The binder covered a surface built mostly from beta strands, along with parts of several loops, where hydrophobic side chains lay among charged ones. This surface belonged to the target, a protein from Betaproteobacteria annotated as containing the N-terminal of MaoC-like dehydratase domain. The binder was a nanobody (VHH) of 122 residues. Every structure and every effect on binding described here was computed rather than measured.

Target sequence: MRERDPARVDPVRMIECAYDVPTYLDYASVVSKDPQTLGLRKLESDNPFLYEYELATPIQVFGLETRRIAMASGALLAALDDVKPQTIAERLKIEEPIRDDAFKYMAMRVVHHTLEQVSGVKETINTVISLEVSTVITHPGKVLAGCSYRVNTF

Starting nanobody: EVQLLESGGGEVQPGGSLRLSCAASGFKLWFYEMSWYRQAPGKQREWVSVIFPDGITPYAESVKGRFTISRDNAKNTLYLQMSSLRAEDTAVYYCTSKLEFFPADHENYDYWGQGTLVTVKP

Computed backbone of the complex, before any changes:
Amino acid sequence: MRERDPARVDPVRMIECAYDVPTYLDYASVVSKDPQTLGLRKLESDNPFLYEYELATPIQVFGLETRRIAMASGALLAALDDVKPQTIAERLKIEEPIRDDAFKYMAMRVVHHTLEQVSGVKETINTVISLEVSTVITHPGKVLAGCSYRVNTF
Amino acid sequence: EVQLLESGGGEVQPGGSLRLSCAASGFKLWFYEMSWYRQAPGKQREWVSVIFPDGITPYAESVKGRFTISRDNAKNTLYLQMSSLRAEDTAVYYCTSKLEFFPADHENYDYWGQGTLVTVKP
Repeated sequence: MRERDPARVDPVRMIECAYDVPTYLDYASVVSKDPQTLGLRKLESDNPFLYEYELATPIQVFGLETRRIAMASGALLAALDDVKPQTIAERLKIEEPIRDDAFKYMAMRVVHHTLEQVSGVKETINTVISLEVSTVITHPGKVLAGCSYRVNTF
Repeated sequence: EVQLLESGGGEVQPGGSLRLSCAASGFKLWFYEMSWYRQAPGKQREWVSVIFPDGITPYAESVKGRFTISRDNAKNTLYLQMSSLRAEDTAVYYCTSKLEFFPADHENYDYWGQGTLVTVKP
């Protein structure tokens, strides 16, 4: 789904992989520059790859309530407490985790994948939109779950 | 420990066929973008083909119709079936793996094999 106005983007739907990559990129740009206009308060983060925000009003996502979201390069994630990552992966219909051991959980499912060969251009444009569930060492007891919006060429 | 080990290279006459194999260990290859690259002497490395986790398999224009990428998940092995080989296919062929998700993770999931030489005689 394309939404051209970042202020009209529903972060729950973006976390659930309901938008396209251009919508994510426009939204992420505003979150980075002016999060307050989107009802987000930037938080300090112990992870240099995560930009964390508090929502003015809690959201419901994957059967859980949270006020915490995080943006990473290419992704918008909910930070979830008091839940096992396997529970979220099951709700997202992820059959097998990439990693599930004492130190790390990683699981994903591709929900949208396109390849585009533009006439007169050598490169192929690869677009992959995926649900993700993971844990990170800097956030013990938390599950990061949401959507990755990735574009690259090859 | 992650390892990618290519095999199946050798010398072949023009028009011939070879099948390259890449045995993966330390990870489940079907979660990764698995690719073949090649590098001819004195040239830059070029992409040949990729198989994505969902099974989509794009090819470089120079090999389309002649090369087939595939995987056997039970053997954790990637393949490149090469046919109608030409002198310009002579190169060291590299197997690669990439995981482009989970940007909040600190680990590097990009791996390369040591390569296998394919020589197509003039």

Residues were numbered sequentially along each chain, without an antibody numbering scheme. In the starting model, the binder's CDR1 loop lay against target E96, P97 and I98. CDR2 and the neighbouring framework covered target H113, L115, N126 and F154, while CDR3 reached across target M106 and M108 to the loop holding N47, F49 and L50. Each variant was made from the baseline, meaning the best design so far, and compared with it.

The sequence containing D54N, in CDR2, was predicted to bind the target more loosely than the starting baseline. The binder's aspartate had rested against target H113 and formed a hydrogen bond with it. Asparagine is nearly the same size but has no charge, which suggested that the carboxylate mattered beside this histidine. The variant could not be placed reliably on the target, so that reading remained an inference, and D54 stayed.

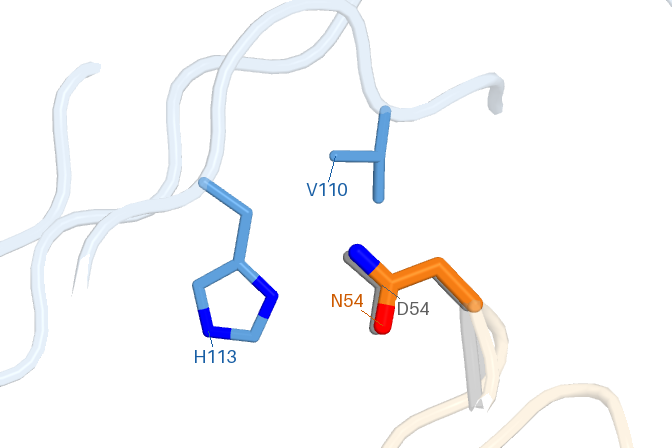
D54N laid onto the baseline pose, with the old side chain in gray, the new one in orange, and target V110 and H113 in blue. These views use one predicted model apiece and draw its polar contacts as dashes; the description keeps to bonds found in a majority of the models.

According to the prediction, the F31Q variant bound the target worse than the baseline. In CDR1, the binder's F31 had packed against target E96, P97 and I98. The model settled on no trustworthy arrangement for the variant, but a flexible, polar glutamine was probably a poor substitute for a flat ring lying on proline and isoleucine. The edit was dropped.

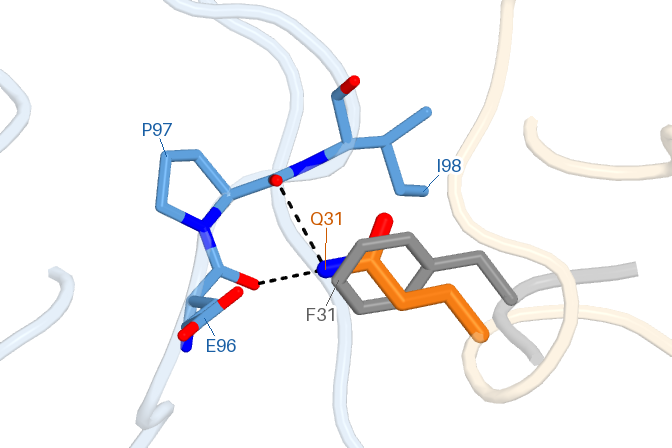
F31Q shown with target E96, P97 and I98.

At the same position, F31R lowered the predicted affinity. Arginine might in principle have paired with target E96, but no dependable pose emerged to support that. Taken with the glutamine result, this suggested that the site valued the nonpolar face of phenylalanine above a possible polar partner. The binder kept F31.

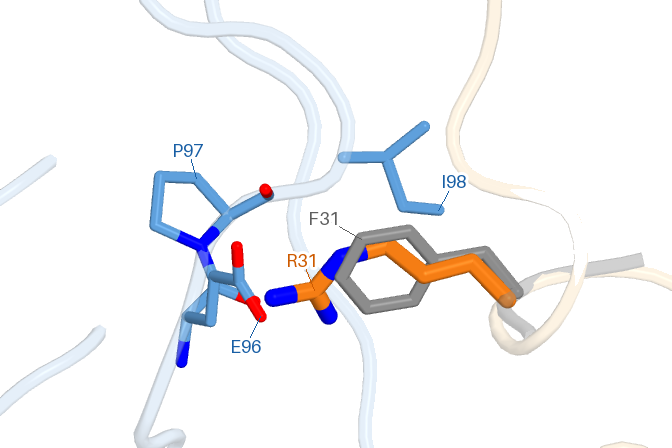
F31R laid onto the baseline pose beside target E96, P97 and I98.

F52S yielded a binder expected to grip the target less firmly than the baseline. The binder's F52, in CDR2, had touched target H113, L115, N126 and F154. Serine is far too short to span that patch, so lost packing was the likely cause, although the variant's placement was uncertain. The baseline was unchanged.

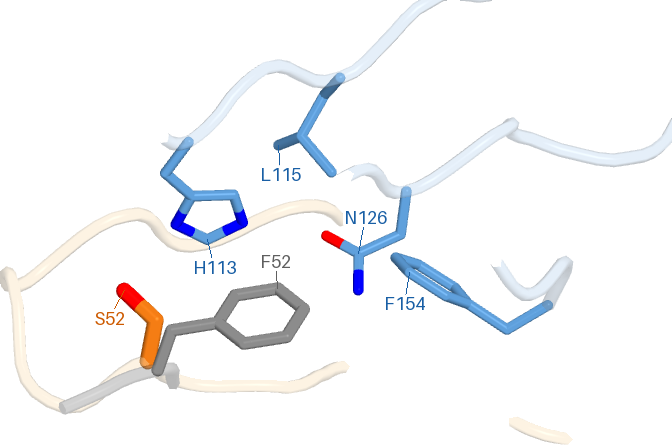
F52S laid onto the baseline pose among target H113, L115, N126 and F154.

Introduced into this binder, F52L was a setback for predicted binding. Leucine preserved the hydrophobic character of the position, yet the complex again could not be modelled with confidence. Since both serine and leucine fell short, the patch around target H113 and F154 appeared to need the reach or flat shape of an aromatic ring. F52 remained in the binder.

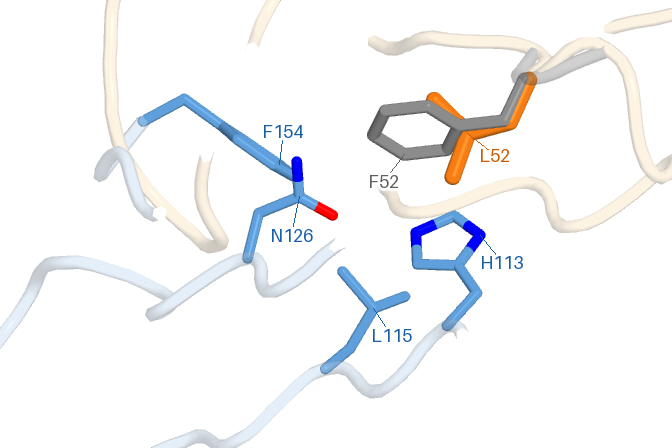
F52L laid onto the baseline pose among target H113, L115, N126 and F154.

In the computed comparison, the I56Y variant seemed to bind less strongly than the baseline. The binder's I56, also in CDR2, had leaned on target H113, as had its neighbours F52 and D54. A bulky tyrosine may have crowded this group, though there was no reliable structure in which to check. The edit was set aside.

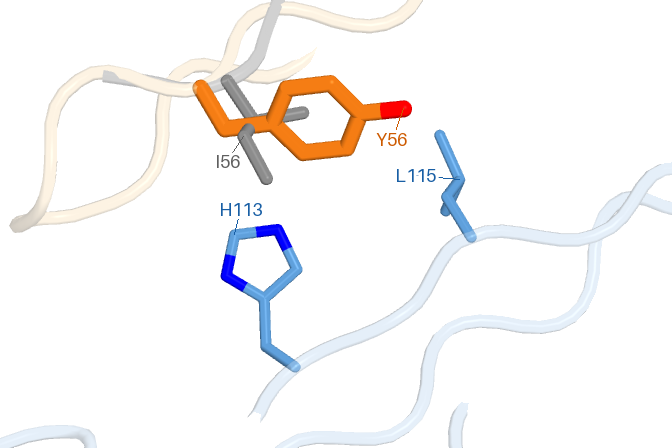
I56Y shown with target H113 and L115.

The sequence containing P103E, in CDR3, was predicted to bind the target far more tightly. The binder's proline had packed against target A72 and S73, whereas the glutamate only grazed target F49, K104 and M106. Contacts also shifted next door: binder F101 gained packing against target M106, E132 and S134, while binder F102 left target I98, M106 and A107.

Because the new side chain touched so little, the gain probably came from this rearrangement. Proline restricts the backbone, and removing it may have let the loop seat its aromatic residues better. P103E was carried forward into the new baseline.

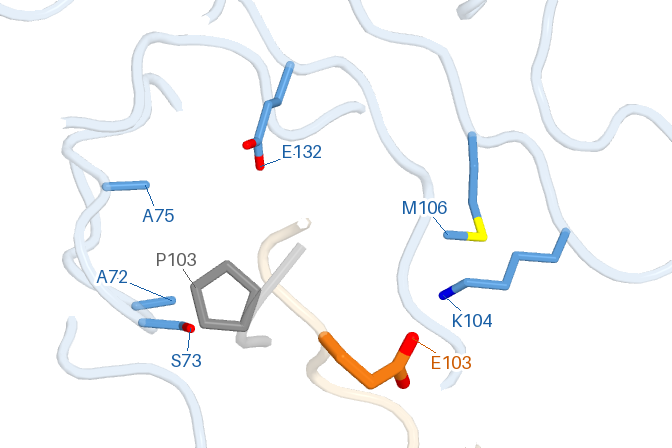
P103E shown with target A72, S73, A75, K104, M106 and E132.

According to the prediction, the H106G variant bound better than that baseline. The binder's histidine, in CDR3, had rested on target F49, which the glycine scarcely reached. Reduced contact did not explain an improvement, although glycine can adopt backbone angles that are unfavorable for other residues and may have eased the loop. H106G joined P103E in the baseline.

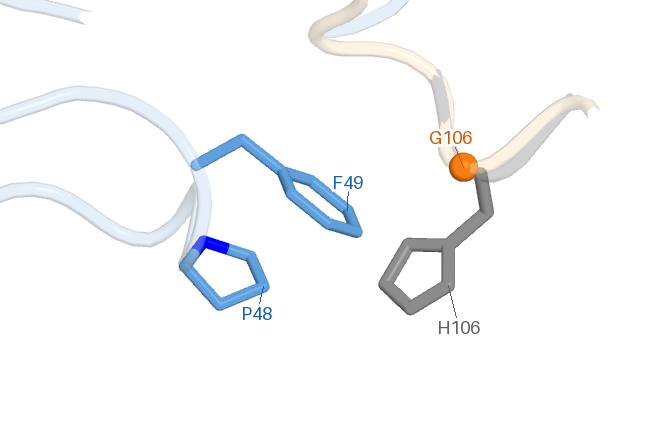
H106G shown with target P48 and F49.

The A104Y edit sharply lowered this binder's predicted affinity. The CDR3 alanine had made a backbone hydrogen bond to target N47 and packed against target L50 and V136. Tyrosine kept these contacts, added packing against target F49, A72, L77 and L144, and formed hydrogen bonds to target E132 and S134.

However, binder F101 lost its hold on target I98, M106 and S134. It now touched target S130, and binder L99 and E100 gained contacts with target I98 and R150 respectively, apparently without making up the loss. The large ring seemed to have won its contacts by disturbing the rest of the loop, so a side chain that looked well connected still gave a poorer design. A104 stayed.

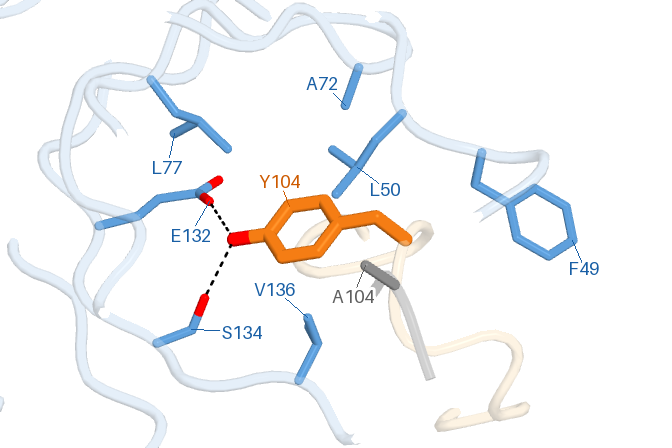
A104Y shown with target F49, L50, A72, L77, E132, S134 and V136.

I56V yielded a binder predicted to grip the target about as firmly as the baseline. By this stage the binder's I56 touched both H113 and L115 on the target, and valine did the same with one carbon fewer. Alongside the earlier tyrosine result, this suggested that a compact, branched side chain was sufficient here. With no clear gain, the baseline kept isoleucine.

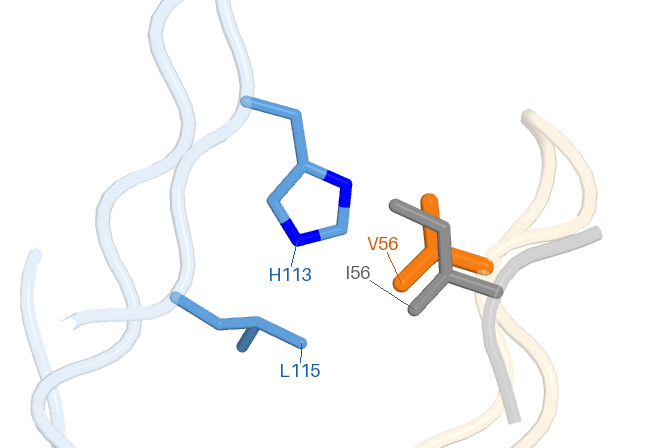
I56V shown with target H113 and L115.

Introduced into CDR2, P58L was an improvement for modelled binding. The binder's proline had lain against target L115 and F154. Leucine retained both and extended to target T124, while binder I56 gave up its contact with target L115. The longer nonpolar side chain plausibly covered this largely hydrophobic patch more fully. P58L was carried forward with P103E and H106G.

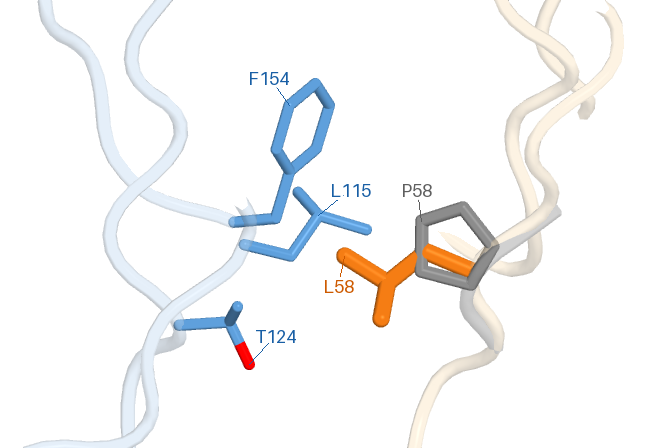
P58L shown with target L115, T124 and F154.

The F101P variant appeared, by computation, to bind much less strongly than the baseline. The binder's F101 had spread across target I98, M106, M108, E132 and S134, and proline held on to only M108. Binder L99 and F102 moved onto target I98, with F102 also reaching target M106. In doing so, F102 lost its packing against target A72 and L77 and its backbone hydrogen bond to target E132. Removing the ring and constraining the backbone probably unseated both CDR3 positions at once. The edit was not kept.

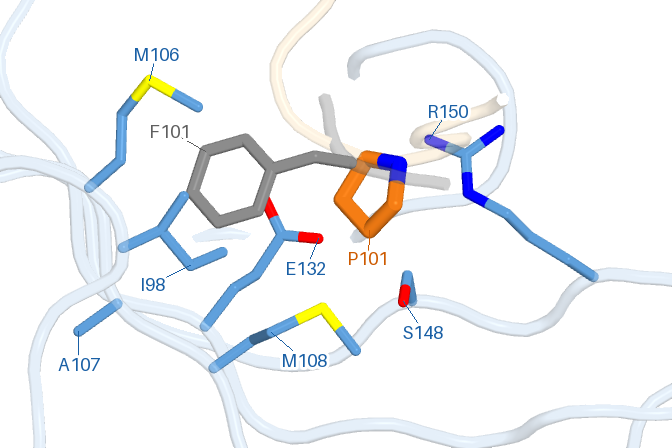
F101P shown with target I98, M106, A107, M108, E132, S148 and R150.

The sequence containing E103L was predicted to bind with roughly unchanged tightness. In the current baseline, binder E103 formed a salt bridge with target K104, whereas leucine merely brushed target F49 and M106. Binder E107 switched its salt bridge from target R99 to K104, perhaps compensating, and binder I56 regained target L115. That such different side chains served about equally well supported the idea that the earlier gain came from removing proline. The baseline retained E103.

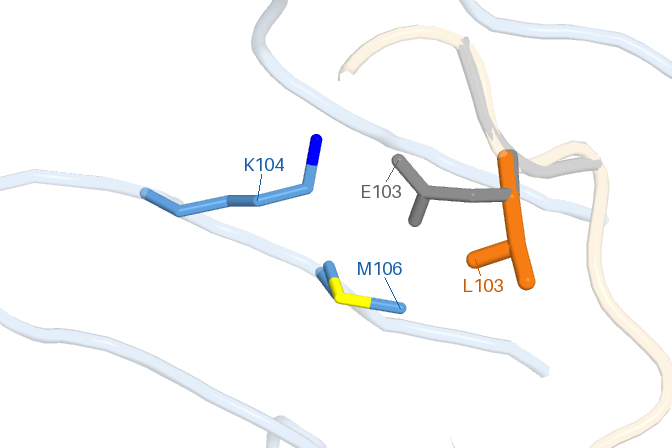
E103L shown with target K104 and M106.

According to the prediction, the T57M variant bound much as the baseline did. The binder's T57, in CDR2, had made only glancing contact with target L115, and methionine found no consistent partner. The position seemed to contribute little, even though the residues on either side of it touched the target. The edit was left out.

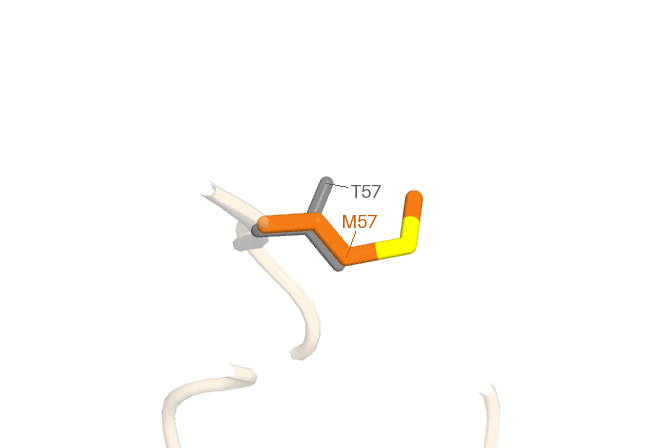
T57M, with no target residue close enough to be drawn.

The W30S edit left this binder's predicted affinity about the same. The CDR1 tryptophan had formed a hydrogen bond to target E96, while serine made no lasting contact. Elsewhere, binder K28 gained packing against target E96, binder I56 against target L115, and binder L99 against target I98. Either the hydrogen bond was worth little or these adjustments offset its loss. The baseline kept W30.

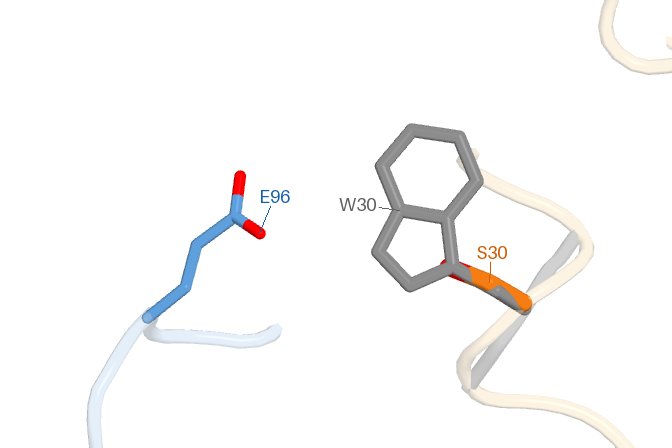
W30S shown with target E96.

The best design overall carried P58L, P103E and H106G. It was predicted to bind far better than the starting nanobody, and its interface was modelled with confidence.

Final nanobody: EVQLLESGGGEVQPGGSLRLSCAASGFKLWFYEMSWYRQAPGKQREWVSVIFPDGITLYAESVKGRFTISRDNAKNTLYLQMSSLRAEDTAVYYCTSKLEFFEADGENYDYWGQGTLVTVKP

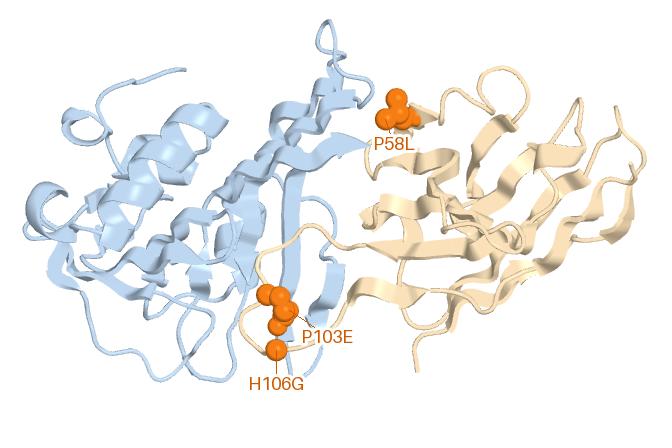
The whole final complex, with the target in pale blue, the binder in pale orange, and the side chains that differ from the start as orange spheres.

Against this target, the predictions favored a CDR3 that could seat neighbouring aromatic rings: binder F101 on target I98, M106 and M108, and binder F102 on target A72, L77 and L144. Around those rings, they preferred a small alanine to tyrosine at binder position 104 and glycine to histidine at 106. Glutamate or leucine served at 103, while proline was best avoided at both 101 and 103. Acidic CDR3 residues also paired with target R99, K104 and R150, although the charge at binder position 103 appeared dispensable.

Elsewhere on the binder, the predictions favored phenylalanine at 31 against target P97 and I98, and phenylalanine at 52 and aspartate at 54 beside target H113. They also favored a compact branched residue at 56, and leucine at 58 over target L115, T124 and F154. Binder positions 30 and 57 tolerated the replacements tried. The changes to avoid in these loops were polar side chains at 31, smaller nonaromatic ones at 52, a neutral amide at 54 and a bulky ring at 56.